# Mutating a minibinder against 4-oxalomesaconate tautomerase

The target is bacterial 4-oxalomesaconate tautomerase.

Target sequence: MTFDLASDLRAVPCILMRGGTSRGPFFLASDLPADIAARDRVLLAAMGSPDPRQIDGLGGAHPLTSKAGIVAPDTSGQADLAFTFAQLQPHADTVDTTPNCGNMLAAVVPFAIESGLIRPGADTTRVRVLTRNTGMLCDITVPTPGV

Starting binder sequence: DYQRIWTFLYKHRGDQFVIYVFIPPGAIVDSIDDEVDVEYILARNGKIIYRGRANSIRAAVEEALSIIYSL

The predicted pose of the binder on its target:
């Protein structure tokens, strides 16, 4: 179902997740442009650095951080999911996807379950994740009791 | 422990607007028309210019666009 109230309006749903000592928005890759330059412009626009004093004055949660996660099904045959960590540098208008972030990796499986990318197991959920930043395969097991 | 956010990007007259629509905990929203009590924030070039509430994602975006067009 397309949402079209104005030309150039782009919807970019996300979930603000906590991973270890880090937090940041997680996106389905399918909600972002496939072209990497366009994807990065969308991330920078959505996650730009508003004045912290104005955010604090409103009393709400910060919608913007410098760290983002991007999750997709893996189509290479190596894993269940593909994960890209994006480090935003808003003052430089750049996105760095070279490093990985282990803390953000911890939120990938919970995000994938919440967003419907994967179905949880009865007591545990085991998922293989390809980290696209580094090309590494990670086997992640999370408890999912009562799901 | 997590916060669903629908983020809408909109360029208008050289400005980058962002509308952040916050989905309340436990709400299941499959459509922008689903009735749900939401808060939203409107930012202009990274600066928050308005905060409001609406009864759907669509209503939040329509109110934000109305504000943008009045600037």
């Amino acid at each position: 179902m397309t949402f079209d109230l104005a030309s150039d309006l782009r919807a970019v749903p996300c979930i603000l997740m906590r991973g270890g000592t880090s937090r940041g928005p997680f996106f389905l890759a399918s909600d972002l442009p496939a072209d990497i330059a366009a994807r990065d412009r969308v991330l920078l626009a959505a996650m730009g650095s508003p004045d912290p004093r104005q955010i604090d004055g409103l009393g709400g949660a910060h919608p913007l951080t410098s760290k983002a996660g991007i999750v997709a099904p893996d189509t290479s045959g190596q894993a269940d999911l593909a994960f890209t960590f994006a480090q935003l540098q808003p003052h430089a208008d750049t996105v760095d996807t070279t490093p990985n972030c282990g803390n953000m990796l911890a939120a990938v499986v919970p995000f994938a379950i919440e967003s419907g990318l994967i179905r949880p197991g009865a007591d545990t959920t085991r998922v293989r994740v390809l980290t696209r930043n580094t090309g590494m395969l990670c086997d992640i097991t999370v408890p999912t009791p009562g799901v | 422990d997590y916060q669903r956010i629908w983020t809408f990007l909109y360029k208008h007259r050289g400005d980058q607007f962002v509308i952040y629509v916050f989905i309340p905990p436990g709400a299941i929203v499959d459509s922008i028309d689903d009735e749900v009590d939401v808060e939203y924030i409107l930012a202009r070039n990274g600066k928050i210019i308005y905060r409001g509430r609406a009864n759907s994602i669509r209503a939040a975006v329509e109110e934000a666009l109305s504000i943008i067009y009045s600037l």

Every structure here, and every gain, loss or tie in binding, is computed rather than measured.

## 1. Variant I32P

For I32P, the model expects binding to hold. The binder's loop residue Ile32 rests against the target's Phe3, and proline keeps that nonpolar contact. The starting sequence remains the working design.

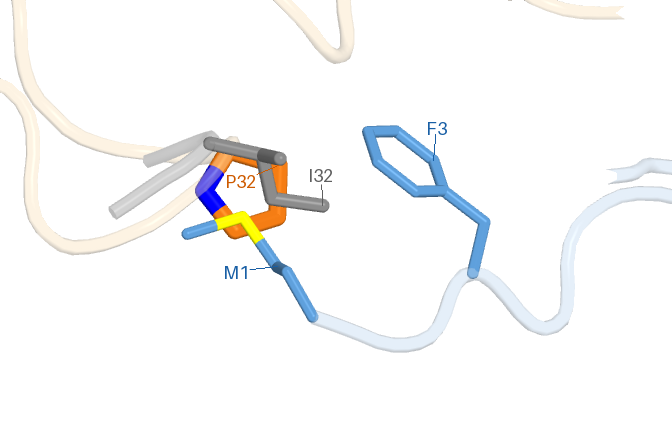
I32P beside the target's Met1 and Phe3, with the old side chain in gray, the new one in orange and target residues in blue. Throughout, dashed lines are the polar contacts of just the one model drawn; the discussion ignores those that don't recur across predictions.

## 2. Variant D1E

The predicted verdict on D1E is steady binding. At the binder's N-terminus, Asp1 only grazes the target's Leu16 and Arg18. The longer glutamate also brushes Met17 but forms no firm interaction, and binder Ile5 slips off target Pro63. Asp1 stays.

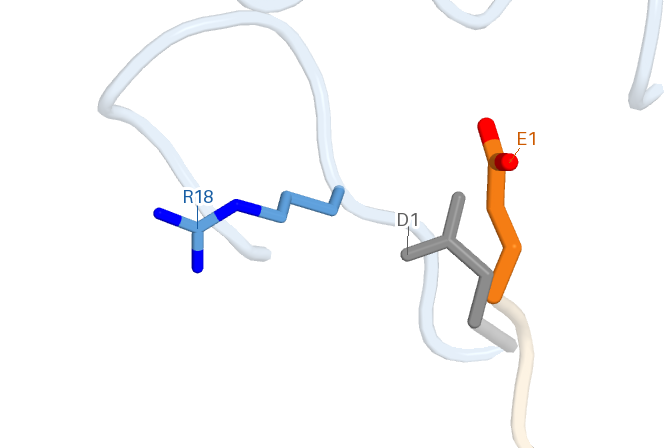
D1E with the target's Arg18.

## 3. Variant Y10K

Relative to the working design, Y10K is predicted to bind neither more nor less tightly. Tyr10, on the binder's first strand, lies against the target's Ala6, Asp8 and Leu9. Lysine keeps only Asp8 but forms a salt bridge with it, while binder Tyr20 picks up target Pro50. The gains may offset the lost packing. Tyr10 stays.

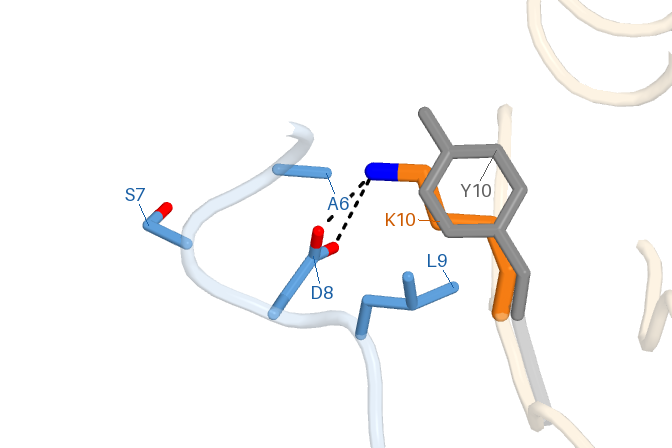
Y10K with the target's Ala6, Ser7, Asp8 and Leu9.

## 4. Variant E62D

With E62D, the model expects no real change in binding. Glu62, in the binder's helix, leans on the target's Leu5. The shorter aspartate loses that contact, as does neighboring Val61, so this patch seems to contribute little. The mutation is not kept.

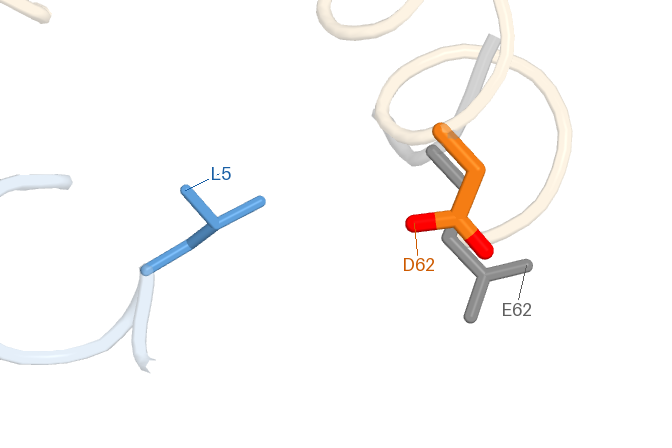
E62D with the target's Leu5.

## 5. Variant T7I

For T7I, the computed verdict is improved binding. Thr7, in the binder's first strand, makes a backbone hydrogen bond with the target's Val12 and packs against Val12 and Ala46. Isoleucine keeps the bond and the Ala46 contact, and its side chain now meets Cys14 and Phe27 in place of Val12.

Both residues are beta-branched and suit a strand, but isoleucine replaces the hydroxyl with more hydrocarbon. That probably fits this nonpolar patch better, even though binder Ile5 and Leu9 give up some packing. T7I enters the working design.

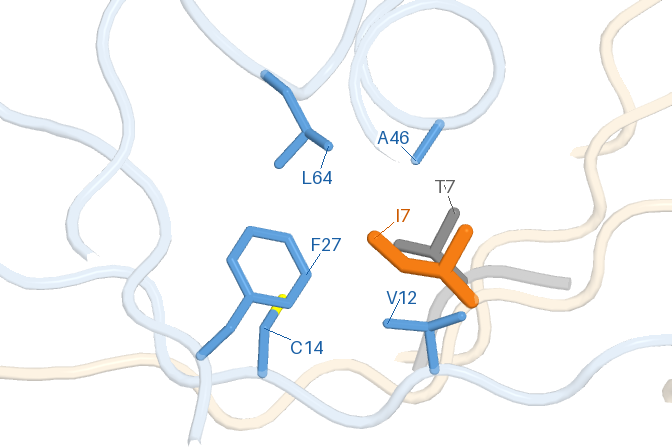
T7I among the target's Val12, Cys14, Phe27, Ala46 and Leu64.

## 6. Variant G46Y

Compared with the working design, G46Y makes the predicted interaction far weaker. Gly46 sits in a binder loop that skims the target's Ser49, Gln54 and His62. The variant cannot be placed on the target with confidence, so its contacts are unknown. A large ring may not fit here, or the loop may need glycine's backbone freedom. Gly46 stays.

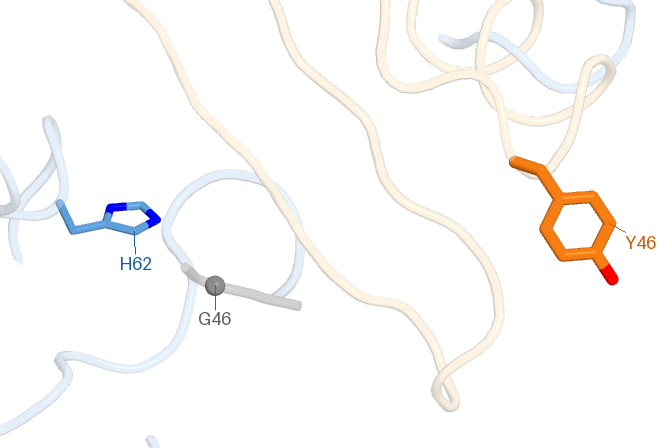
G46Y near the target's His62, with the variant laid onto the earlier design's pose.

## 7. Variant I48T

The model expects I48T to leave binding about level. Ile48, in the binder's fourth strand, has only glancing contact with the target from Gly60 to Pro63. The smaller, polar threonine makes no lasting contact, and binder Tyr20 loses target Pro63, apparently at little cost. Ile48 stays.

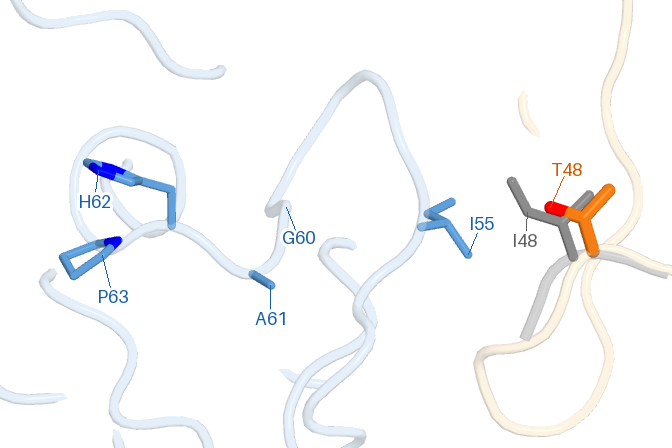
I48T with the target's Ile55, Gly60, Ala61, His62 and Pro63.

## 8. Variant Q16E

The prediction for Q16E is improved binding. Gln16, in the binder's second strand, packs against the target's Ala45. Glutamate adds a negative charge but forms no salt bridge and only brushes Ala45, while binder Trp6 gains contact with target Ala11. These small shifts do not clearly explain the gain. Q16E joins T7I in the working design.

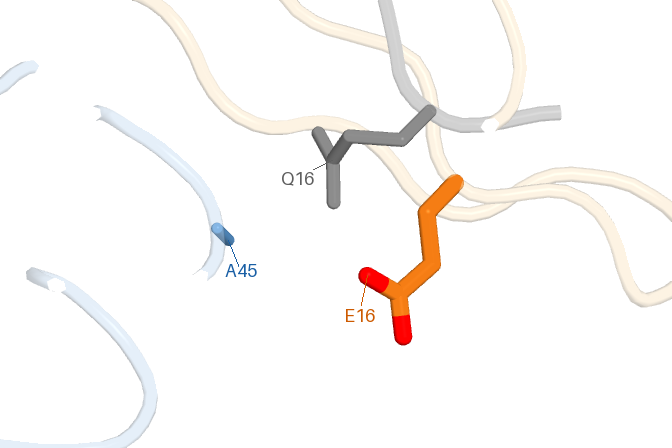
Q16E with the target's Ala45.

## 9. Variant I41Y

Against the updated working design, I41Y is predicted to be neither stronger nor weaker. Neither isoleucine nor tyrosine at this site in the binder's third strand stays in touch with the target, which fits a neutral result. Ile41 is retained.

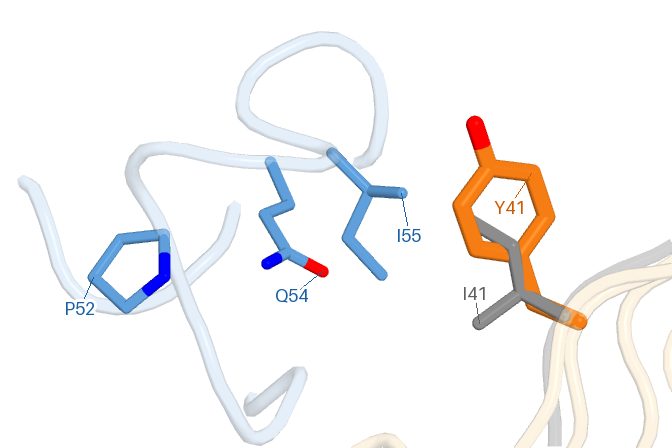
I41Y with the target's Pro52, Gln54 and Ile55.

## 10. Variant Y20V

For Y20V, the model expects binding to fall. Tyr20 extends from the binder's second strand to hydrogen-bond with the backbone of the target's Ala46 and to pack against Ala46 and Leu64. Valine has no hydroxyl and scarcely reaches Leu64. Binder Leu9 also loses target Ala45 and Ala46. New contacts elsewhere, such as binder Val18 with target Ala45, apparently cannot replace the tyrosine's reach and hydrogen bond. Tyr20 stays.

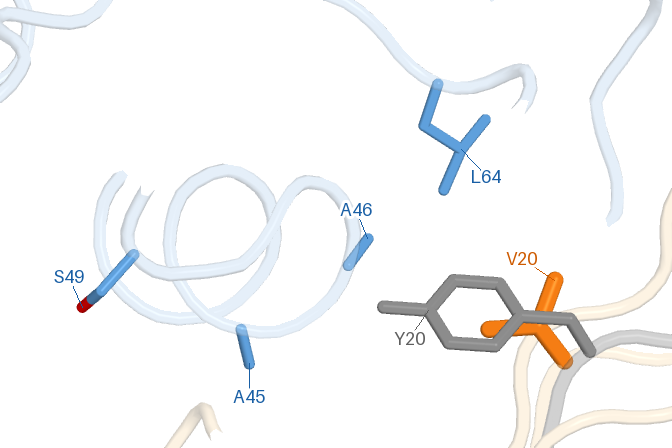
Y20V with the target's Ala45, Ala46, Ser49 and Leu64.

## 11. Variant Y2R

The computed verdict on Y2R is worsened binding. Tyr2, in the binder's N-terminal loop, covers the target's Ile15, Met17 and Glu114. Arginine keeps Met17 and forms a salt bridge with Glu114, but loses Ile15. Meanwhile, binder Arg4 loses both its own salt bridge to Glu114 and its hydrogen bond to that residue's backbone. The new arginine seems to displace an existing partner while sacrificing aromatic packing. Tyr2 stays.

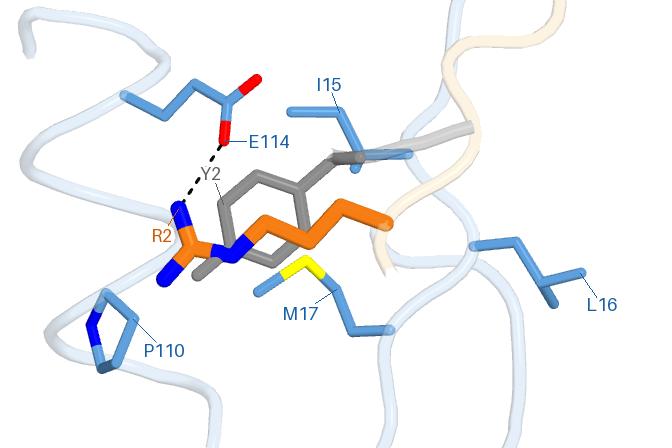
Y2R with the target's Ile15, Leu16, Met17, Pro110 and Glu114.

## 12. Variant L9Q

Relative to the working design, L9Q leaves the predicted interaction about as strong. Leu9, in the binder's first strand, makes a backbone hydrogen bond with the target's Arg10 and packs against Arg10, Val42, Ala45 and Ala46. Glutamine keeps the bond and the Val42 contact, and adds a hydrogen bond to the backbone of target Arg41, which may make up for the lost packing.

Nearby, binder Tyr20 shifts its hydrogen bond from target Ala46 to Ala45 and leaves Leu64, and binder Lys11 comes close to the like-charged Arg41. Leu9 stays.

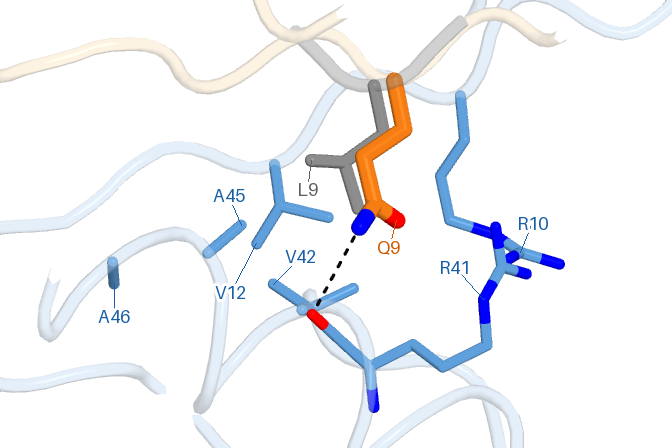
L9Q with the target's Arg10, Val12, Arg41, Val42, Ala45 and Ala46.

## 13. Variant S31Y

With S31Y, the model expects binding to hold. This binder loop position makes no persistent target contact as either serine or tyrosine. Binder Glu62 loses target Leu5, again with little apparent effect. Ser31 stays.

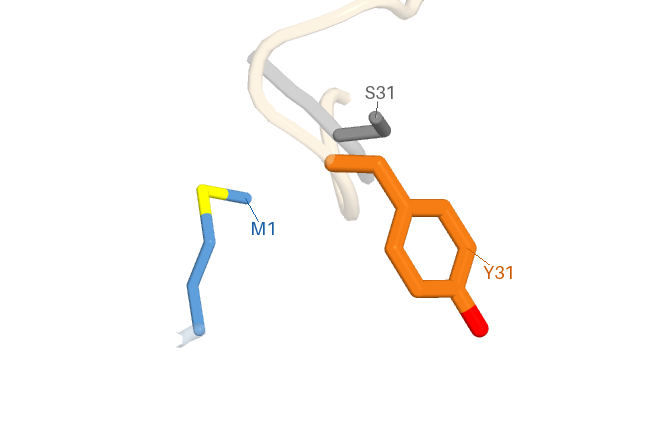
S31Y with the target's Met1.

## 14. Variant I5L

For I5L, the predicted verdict is weaker binding. Ile5, in the binder's first strand, makes a backbone hydrogen bond with the target's Cys14. Leucine keeps it and adds packing against Cys14, while binder Tyr20 loses target Leu64 and binder Glu62 loses target Leu5. Both losses also occur in neutral variants, so the contacts do not explain the drop well. Beta-branched isoleucine may simply support the strand better. Ile5 stays.

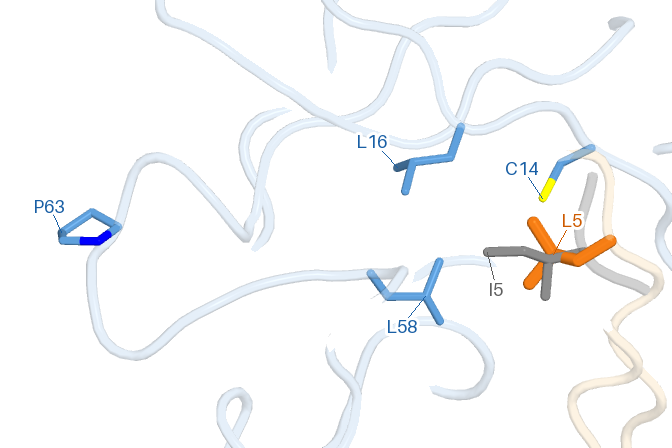
I5L with the target's Cys14, Leu16, Leu58 and Pro63.

## 15. Variant R53P

Compared with the working design, R53P is predicted to bind about equally well. Position 53, in the binder's fourth strand, has no sustained target contact before or after. Binder Ile48 gains target Ile55, and binder Gln3 loses its packing on target Leu16. Although proline usually suits strands poorly, no penalty shows here. Arg53 stays.

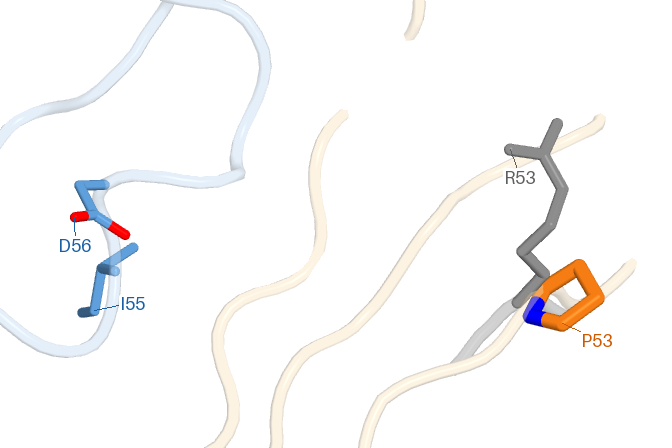
R53P with the target's Ile55 and Asp56.

## 16. Variant Q3Y

For Q3Y, the model expects binding to fall sharply. Gln3, just before the binder's first strand, packs against the target's Leu16 and shares a backbone hydrogen bond with it. Tyrosine keeps both and also reaches target Pro52 and Arg53. Elsewhere, binder Tyr20 gains target Pro50, but binder Ile7 loses target Phe27. The bulky ring may shift the strand and unseat Ile7, though the contacts alone hardly account for so large a drop. Gln3 stays.

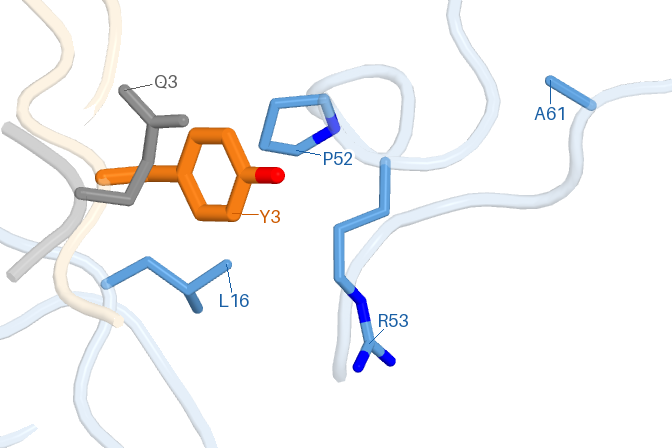
Q3Y with the target's Leu16, Pro52, Arg53 and Ala61.

## The final design

The best design carries T7I and Q16E. It is predicted to bind far better than the starting binder, and its interface is modelled with confidence.

Final binder sequence: DYQRIWIFLYKHRGDEFVIYVFIPPGAIVDSIDDEVDVEYILARNGKIIYRGRANSIRAAVEEALSIIYSL

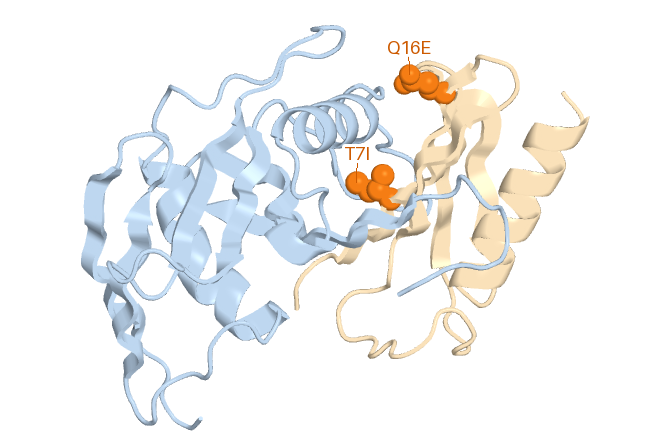
The final complex, with the target in pale blue, the binder in pale orange and the side chains that differ from the start as orange spheres.

## What this target wants from a binder

The predictions favor a binder strand paired with the target's strand, with backbone hydrogen bonds from binder positions 3, 5, 7 and 9 to target Leu16, Cys14, Val12 and Arg10. Position 7 does better with nonpolar isoleucine, which reaches target Cys14, Phe27 and Ala46, than with threonine. Position 5 prefers isoleucine to leucine, and position 9 accepts leucine or glutamine.

Around that strand, the model favors an aromatic Tyr2 over the target's Ile15 and Met17, with binder Arg4 left to pair with target Glu114. Binder Tyr20 supplies the length and hydroxyl to reach the backbone of target Ala46. Glutamate is preferred to glutamine at binder position 16, for unclear reasons.

The changes to avoid, by these predictions, are above all a bulky tyrosine at binder position 3 or 46, and also a competing arginine at 2 or a short valine at 20. Binder positions 1, 10, 31, 32, 41, 48, 53 and 62 each tolerate the substitution tried. Adding a contact or a salt bridge does not by itself improve predicted binding, so each one is best judged alongside what it displaces.